Designing a nanobody against Auxenochlorella protothecoides profilin

The surface that this nanobody covers on profilin, an actin-binding protein from Auxenochlorella protothecoides, takes in strands, loops and the edge of a helix, with charged side chains lying beside nonpolar ones. All structures and binding effects described here are computed estimates, and only experiments could confirm them.

Target sequence: MTTPRVTGREDISAAVKSTWQDASRVLIFTNSKVVHSTFETTEAERAALTTVFADRETALKQGLVLGGRRYEVHRFHPPLVYGRTMDGDAETSTGIAILKVDSGKYGSPTYALITYEMPNVSARMVQMLADFGKTCLEG

Starting nanobody sequence: QVQLVESGGGLVQAGGSLRLSCAASGFTFPIKAMAWYRQAPGKEREWVAAIYFATGRIKYADSVKGRFTISRDNAKNTVYLQMNSLKPEDTAVYYCYVLSRDEYWGQGTQVTVSA

This is the structural model for those sequences.
């Protein structure tokens, strides 16, 4: 018989559930840990995701790779980088956005990533991600 | 230059009908989907209907299903929204949306449904 553990992920889990009902995936992580994730990720995958913040040319060339699927970067506006899959038709096209929070309460930096599908659009989802960073992640 | 030209909005009594259209032009990357969204005062913009160009598949929000019909002129990048059995809660600015390489929005057309 094991006692349930309470972690920092439980503190953010309610905010994620109330905010991201329309996201298909949510990942919140620092350089050293996963703060919250709705899917499995590897350390190598998470490290690669952060390289898009190095500069615009790197972001455009590499894209964002999640679960072996490449997303083309269309907007490089740190602290936000976002784009879409371009392989396939519009019904299967998925949006992705990642936010870097320089001074986060879970670590500095903290990254928050979402994916979303139509009818959810970047204008709404990216603004929600920026707002989520300010209200839930900044220190 | 990318252009989205919406038309067909106006004032109508509850139970009435309106037909919106959106003509898309100037796209150099193929259009993948067109859709309608709407925004009532003080509310978030919400999806209404979409048509996916590759498959021809059509989807509707539950709130309009059975009353609204999205259609496409096969020869043009023009979509229509036939709105029947209109209700006061359908009052909103209706926006044309295009998914191509990126996302594009029209300027919106006002639909007002009076009781």
């Amino acid at each position: 018989m094991t006692t349930p553990r309470v972690t920092g992920r439980e503190d953010i889990s309610a905010a994620v559930k109330s905010t991201w009902q329309d996201a298909s995936r949510v990942l919140i992580f620092t350089n050293s840990k996963v703060v919250h994730s709705t899917f499995e990720t590897t350390e190598a995958e998470r490290a690669a995701l952060t390289t898009v913040f190095a500069d615009r040319e790197t972001a455009l060339k590499q894209g964002l790779v999640l679960g072996g699927r490449r997303y083309e970067v269309h907007r490089f506006h740190p602290p936000l980088v976002y784009g879409r899959t371009m392989d396939g038709d519009a019904e299967t096209s998925t949006g992705i956005a990642i936010l870097k929070v320089d001074s986060g309460k879970y670590g500095s930096p903290t990254y928050a990533l979402i994916t979303y599908e139509m009818p959810n659009v970047s204008a709404r989802m990216v603004q929600m991600l920026a707002d989520f960073g300010k209200t839930c992640l900044e220190g | 230059q990318v252009q989205l030209v919406e038309s067909g909005g106006g004032l109508v009594q509850a139970g009435g009908s309106l037909r919106l259209s959106c003509a898309a032009s100037g796209f150099t990357f193929p259009i993948k989907a067109m859709a309608w969204y709407r925004q009532a005062p003080g509310k978030e913009r919400e999806w209404v209907a979409a048509i996916y160009f590759a498959t021809g598949r059509i989807k509707y929000a539950d709130s309009v299903k059975g009353r609204f019909t999205i259609s496409r002129d096969n020869a043009k990048n023009t979509v229509y929204l036939q709105m029947n059995s209109l209700k006061p809660e359908d009052t909103a600015v209706y926006y044309c949306y295009v998914l191509s390489r990126d996302e594009y929005w029209g300027q919106g057309t006002q639909v007002t449904v009076s009781a």

Residues are numbered sequentially along each chain, not by an antibody scheme. Each step changes the nanobody and is compared with the parent sequence, meaning the best design up to that point.

1. What happens with A54R/L99P, in CDR2 and CDR3? Prediction: Binding is expected to stay about the same. Arg54 makes a salt bridge to target Asp89, which alanine only grazes. Pro99, however, gives up leucine's packing against target Arg84 and Ala90. The gain and loss may cancel, and the parent sequence stays.

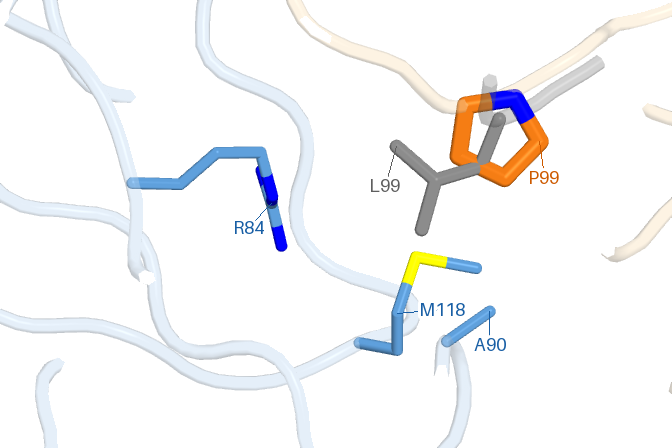
L99P near target Arg84, Ala90 and Met118, with the old side chain gray, the new one orange and target residues blue. The close-ups each come from a single predicted structure, whose polar contacts are dashed; the text counts only contacts that most of the models share.

2. How does Y52K/Y97I, in CDR2 and CDR3, affect binding? Prediction: Predicted affinity is essentially unchanged. Tyr52 rests against target Ala90, Glu91 and Met118, whereas Lys52 keeps only Glu91. Ile97 loses tyrosine's contacts with target Met118 and Val121. New packing by binder Lys32, Ala33 and Thr55 may compensate. Neither change is kept.

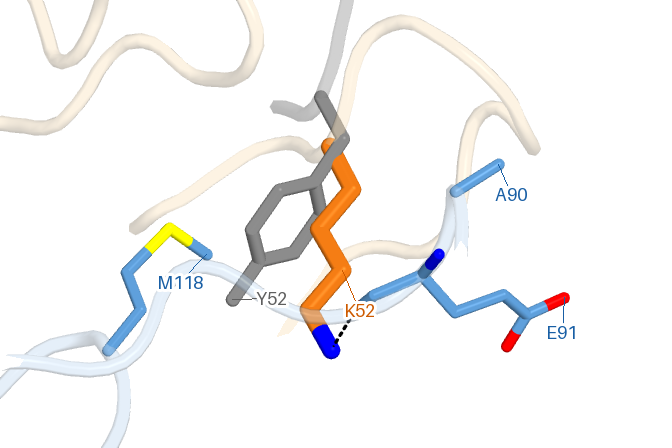
Y52K beside target Ala90, Glu91 and Met118.

3. What does A33P/R57D do in CDR1 and CDR2? Prediction: It is predicted to impair binding and is set aside. In the parent sequence, Ala33 just brushes target Ala90, and Arg57 forms a salt bridge with target Glu91. The variant has no reliable placement. Aspartate could turn that attraction into repulsion, or proline could strain CDR1.

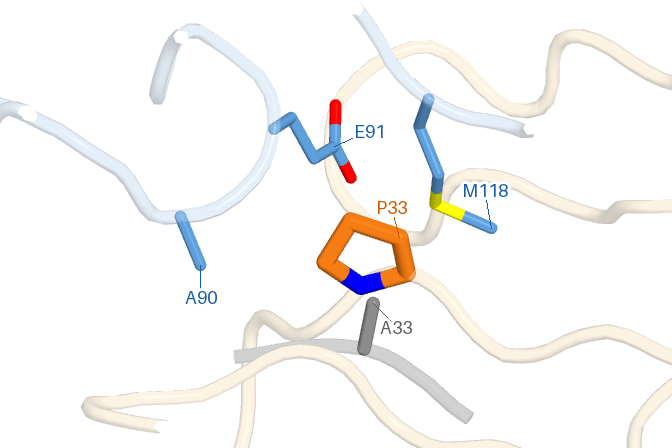
A33P with target Ala90, Glu91 and Met118.

4. What follows from Y52S/Y97L, in CDR2 and CDR3? Prediction: This variant scores far below the parent sequence. Both tyrosine rings normally lie against target Met118, and with them replaced no dependable pose emerges. Step 2 also removes both rings at little cost, so the particular replacements seem to matter. Serine may be too short to preserve the contact with target Glu91 that lysine keeps.

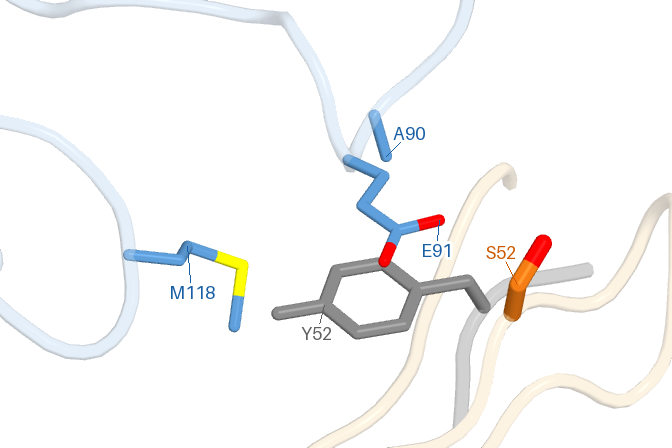
Y52S overlaid on the parent pose, near target Ala90, Glu91 and Met118.

5. Where does Y52Q/R101Q, in CDR2 and CDR3, leave the design? Prediction: It is expected to be a much weaker binder. Tyr52 normally packs along the target loop at Ala90 and Glu91, while Arg101 pairs with target Glu72 and touches Met86. Glutamine supplies neither a ring nor a charge, and the complex becomes uncertain. The two effects cannot be separated.

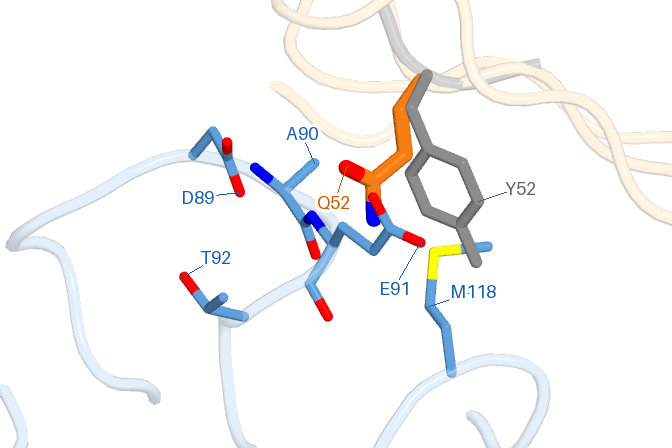
Y52Q superimposed on the parent pose, with target Asp89, Ala90, Glu91, Thr92 and Met118.

6. What is the effect of K59R/Y97I, in CDR2 and CDR3? Prediction: Predicted affinity falls. Arg59 preserves lysine's salt bridge to target Glu91, but Ile97 loses target Met118 and hardly reaches Val121. The framework gains contacts around target Val121 to Arg124, while binder Leu99 and Arg101 lose some packing. Since Y97I is tolerated in step 2, its cost, if any, appears to depend on the accompanying change.

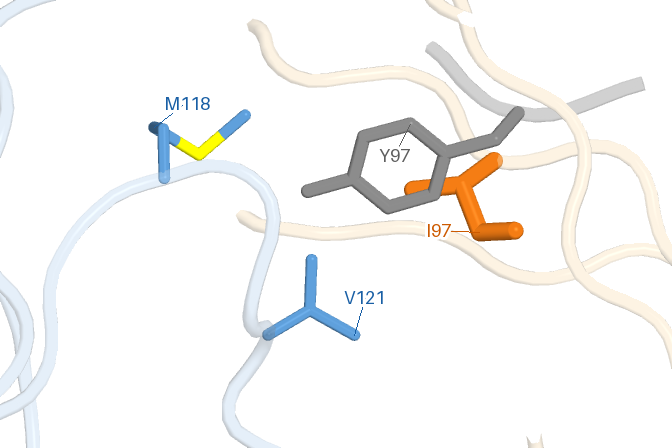
Y97I next to target Met118 and Val121.

7. What does E103L do on its own in CDR3? Prediction: This single change is predicted to impair binding severely. Glu103 forms a salt bridge with target Arg84, hydrogen bonds to both the side chain and backbone of Ser122, and packs against Val121 and Ser122. Leucine offers bulk but none of this polar chemistry, and the nanobody no longer docks convincingly. The carboxylate probably anchors CDR3.

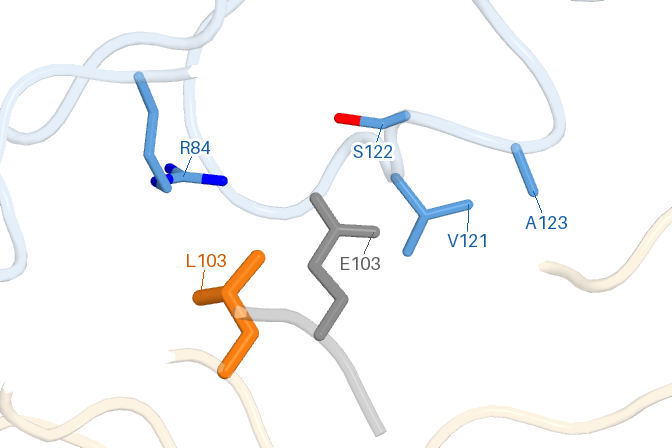
E103L among target Arg84, Val121, Ser122 and Ala123.

8. How does F29L/E103D, in CDR1 and CDR3, compare? Prediction: It scores well below the parent sequence, a large loss. No trustworthy pose remains. Aspartate keeps the charge of Glu103 but is one carbon shorter, so it may be unable to reach target Arg84 and Ser122 together. Phe29 has no lasting target contact, though replacing it could disturb CDR1.

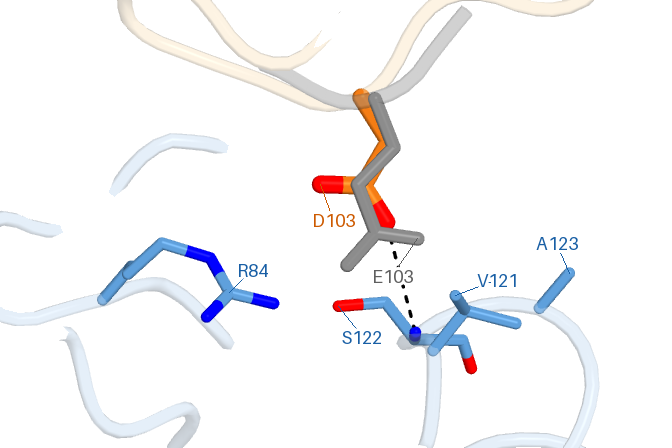
E103D with target Arg84, Val121, Ser122 and Ala123.

9. What comes of R101P/E103S, both in CDR3? Prediction: Predicted affinity falls sharply. The changes remove the charges behind two salt bridges, from Arg101 to target Glu72 and from Glu103 to target Arg84, and the binding position is left unresolved. Serine can hydrogen bond but is short and neutral. In light of step 7, losing the glutamate could be enough to explain this.

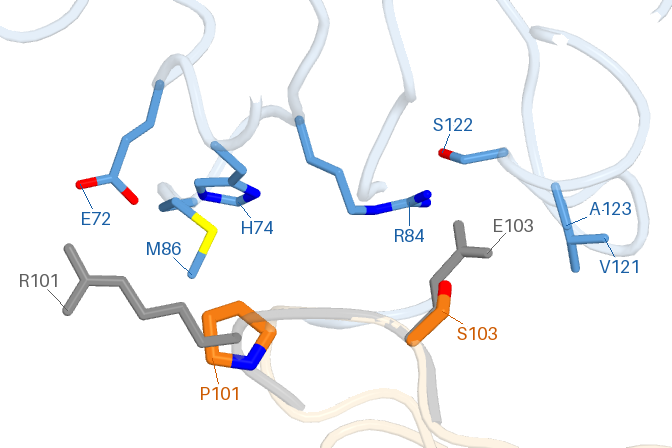
E103S and R101P overlaid on the parent pose, near target Glu72, His74, Arg84, Met86 and Ser122.

10. How does F29Y/K59Y fare, in CDR1 and CDR2? Prediction: The variant is expected to be a weaker binder, and its placement is unreliable. Tyr59 lacks the charge that pairs Lys59 with target Glu91, and Phe29 has no steady contact to lose. That salt bridge also disappears in step 2 without harm, so the contacts do not fully explain the result.

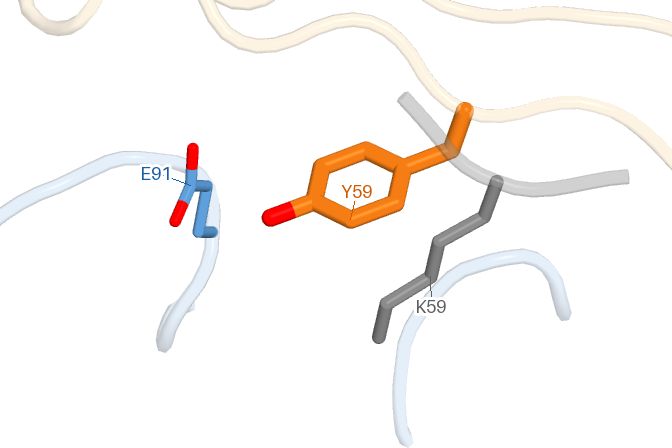
K59Y beside target Glu91.

11. What happens under R57Y/R101P, in CDR2 and CDR3? Prediction: The variant scores about level with the parent sequence and is not adopted. Tyr57 only skims target Glu91, and Pro101 still packs against target Met86, but both arginine salt bridges are gone, as is that of binder Lys59. New hydrogen bonds from binder Lys32 to the backbone of target Asp87 and Gly88 may offset this. Neither arginine appears indispensable here.

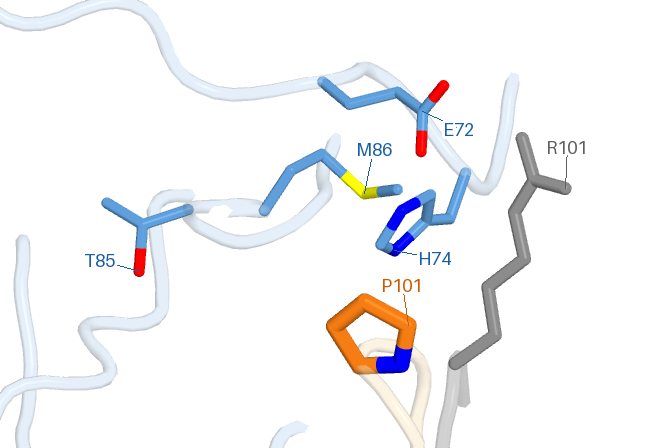
R101P near target Glu72, His74, Thr85 and Met86.

12. What does K32L/D102I bring in CDR1 and CDR3? Prediction: Predicted affinity holds roughly steady, so the parent sequence stays. Leu32 rests on target Ala90 as lysine does. Ile102 trades aspartate's salt bridge with target Arg75 for packing against His74, which suggests that a nonpolar side chain is an acceptable substitute there.

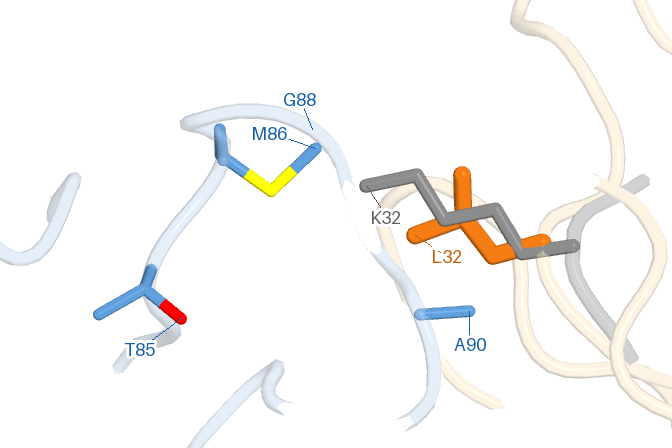
K32L with target Thr85, Met86, Gly88 and Ala90.

13. How do L99P/D102I act together in CDR3? Prediction: The pair is predicted to improve binding and becomes the new parent sequence. Pro99 keeps leucine's contact with target Ala90 but leaves Arg84. Ile102 gives up the salt bridge to target Arg75 and hydrogen bonds to it through its own backbone. Each change has appeared in a neutral pair, so neither can take sole credit. Proline may stiffen the loop in a shape that suits isoleucine.

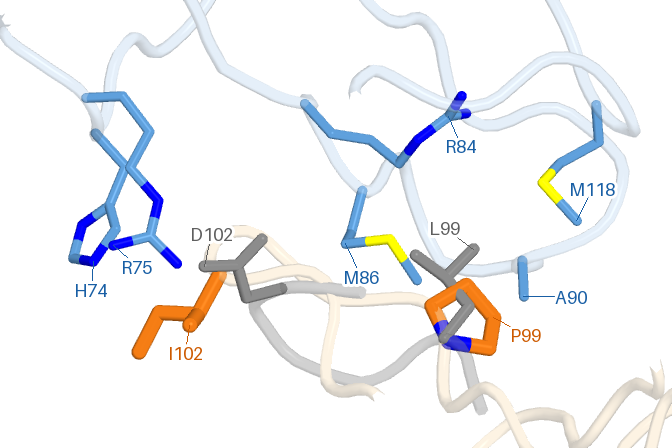
L99P and D102I among target His74, Arg75, Arg84, Met86, Ala90 and Met118.

14. What is the result of Y97G/E103K, both in CDR3? Prediction: The variant is expected to bind far more weakly than the new parent sequence. It has no credible pose. Glycine removes the ring covering target Met118 and Val121, and lysine puts a positive charge where Glu103 engages target Arg84 and Ser122. Both plausibly hurt, and the result fits the other losses at position 103.

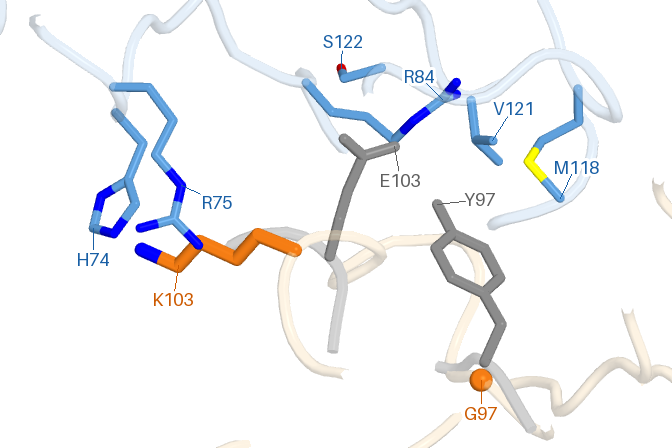
E103K and Y97G laid over the parent pose, with target Arg84, Met118, Val121 and Ser122.

15. What does T55D do on its own in CDR2? Prediction: Predicted affinity rises substantially, and the change is carried forward. Thr55 has no consistent target contact, while Asp55 sits near target Glu91, a like charge that would ordinarily repel it. The pose also shifts. Binder Pro99 now packs against target Thr92 and Met118, and binder Lys32 against Glu91, while the Lys59 salt bridge is lost. The gain belongs to this change, but probably comes from the new seating, since the contact made by Asp55 does not explain it.

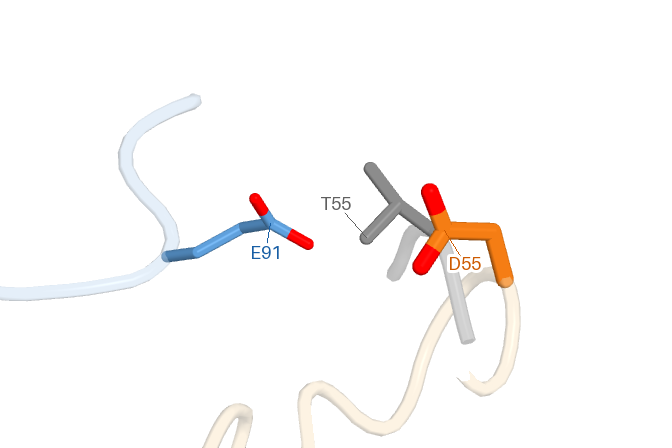
T55D near target Glu91, with the previous binder overlaid on the new pose.

16. How does A33I/R101S, in CDR1 and CDR3, turn out? Prediction: It scores far below the parent sequence, which now includes Asp55. Ala33 lies at the fringe of target Glu91 and Thr92, and Arg101 packs and pairs with target Glu72. The variant cannot be placed with confidence. Isoleucine may crowd the target loop, and serine cannot form the salt bridge, although step 11 tolerates that loss in the earlier pose.

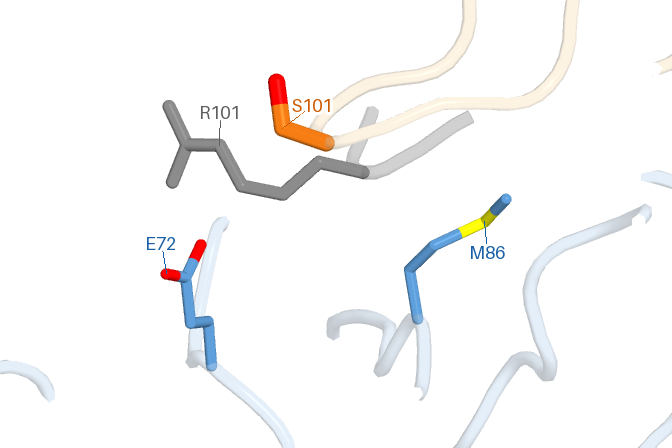
R101S superimposed on the parent pose, beside target Glu72 and Met86.

17. What does A54K/I102L do in CDR2 and CDR3? Prediction: The variant is expected to be a stronger binder, and both changes are kept. Lys54, like alanine, makes only glancing contact with target Glu91, and Leu102 packs against target His74 as isoleucine does. The contacts therefore leave the gain unexplained. Lysine might ease the concentration of negative charge around binder Asp55 and target Glu91, or leucine might fit more comfortably.

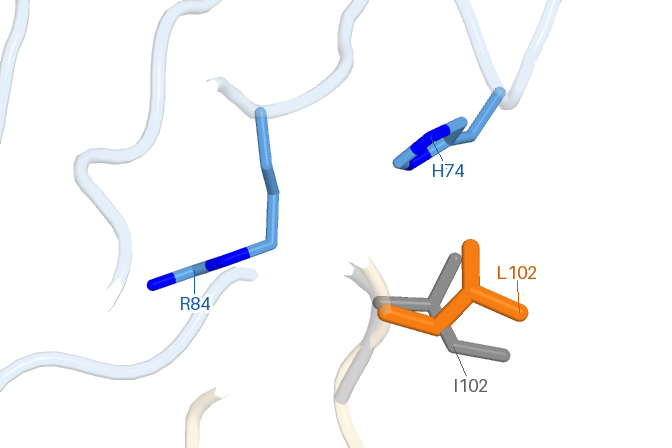
I102L next to target His74 and Arg84.

The best design overall differs from the start by A54K/T55D/L99P/D102L. It is predicted to bind far better, and its interface is modelled with confidence.

Final nanobody sequence: QVQLVESGGGLVQAGGSLRLSCAASGFTFPIKAMAWYRQAPGKEREWVAAIYFKDGRIKYADSVKGRFTISRDNAKNTVYLQMNSLKPEDTAVYYCYVPSRLEYWGQGTQVTVSA

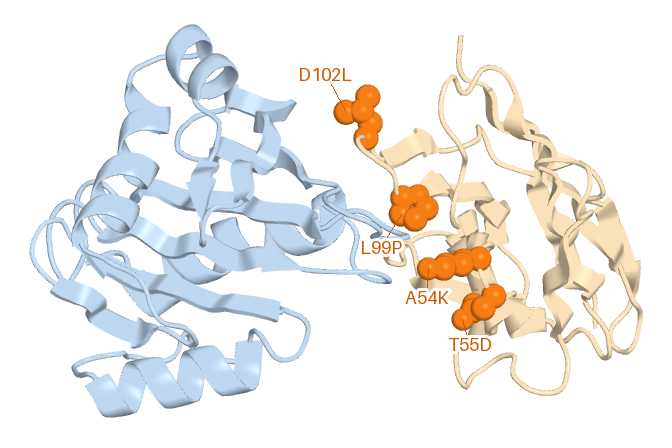
The whole final complex, with the target pale blue, the binder pale orange and the side chains that differ from the start as orange spheres.

What does this target want from a binder? The predictions most clearly favor glutamate at binder position 103, long enough to join target Arg84 and Ser122. Every variant that replaces it fares far worse, although only leucine is tested alone. Nearby, they favor aromatic cover for the target's nonpolar loop: binder Tyr97 on Met118 and Val121, with framework Tyr37, Trp47 and Trp105 around Pro119 and Val121.

In CDR3, the favored combination is Pro99, which packs against target Thr92 and Met118 and forms a backbone hydrogen bond with Ser93, and a nonpolar residue such as Leu102 against target His74. Binder Arg101 and Arg57 complement target Glu72 and Glu91, though they can be replaced together in the starting design. Around target Glu91, the predictions also favor packing from binder Lys32 and Tyr52, with Lys54 and Asp55 close by. The benefit of Asp55 appears tied to the shifted pose and is no general argument for pairing like charges.

The predictions argue against shortening, neutralizing or reversing the charge of binder Glu103. More tentatively, because the evidence comes from paired changes, they disfavor serine or glutamine at binder position 52, glycine at 97, aspartate at 57, and replacing Phe29 or the small Ala33.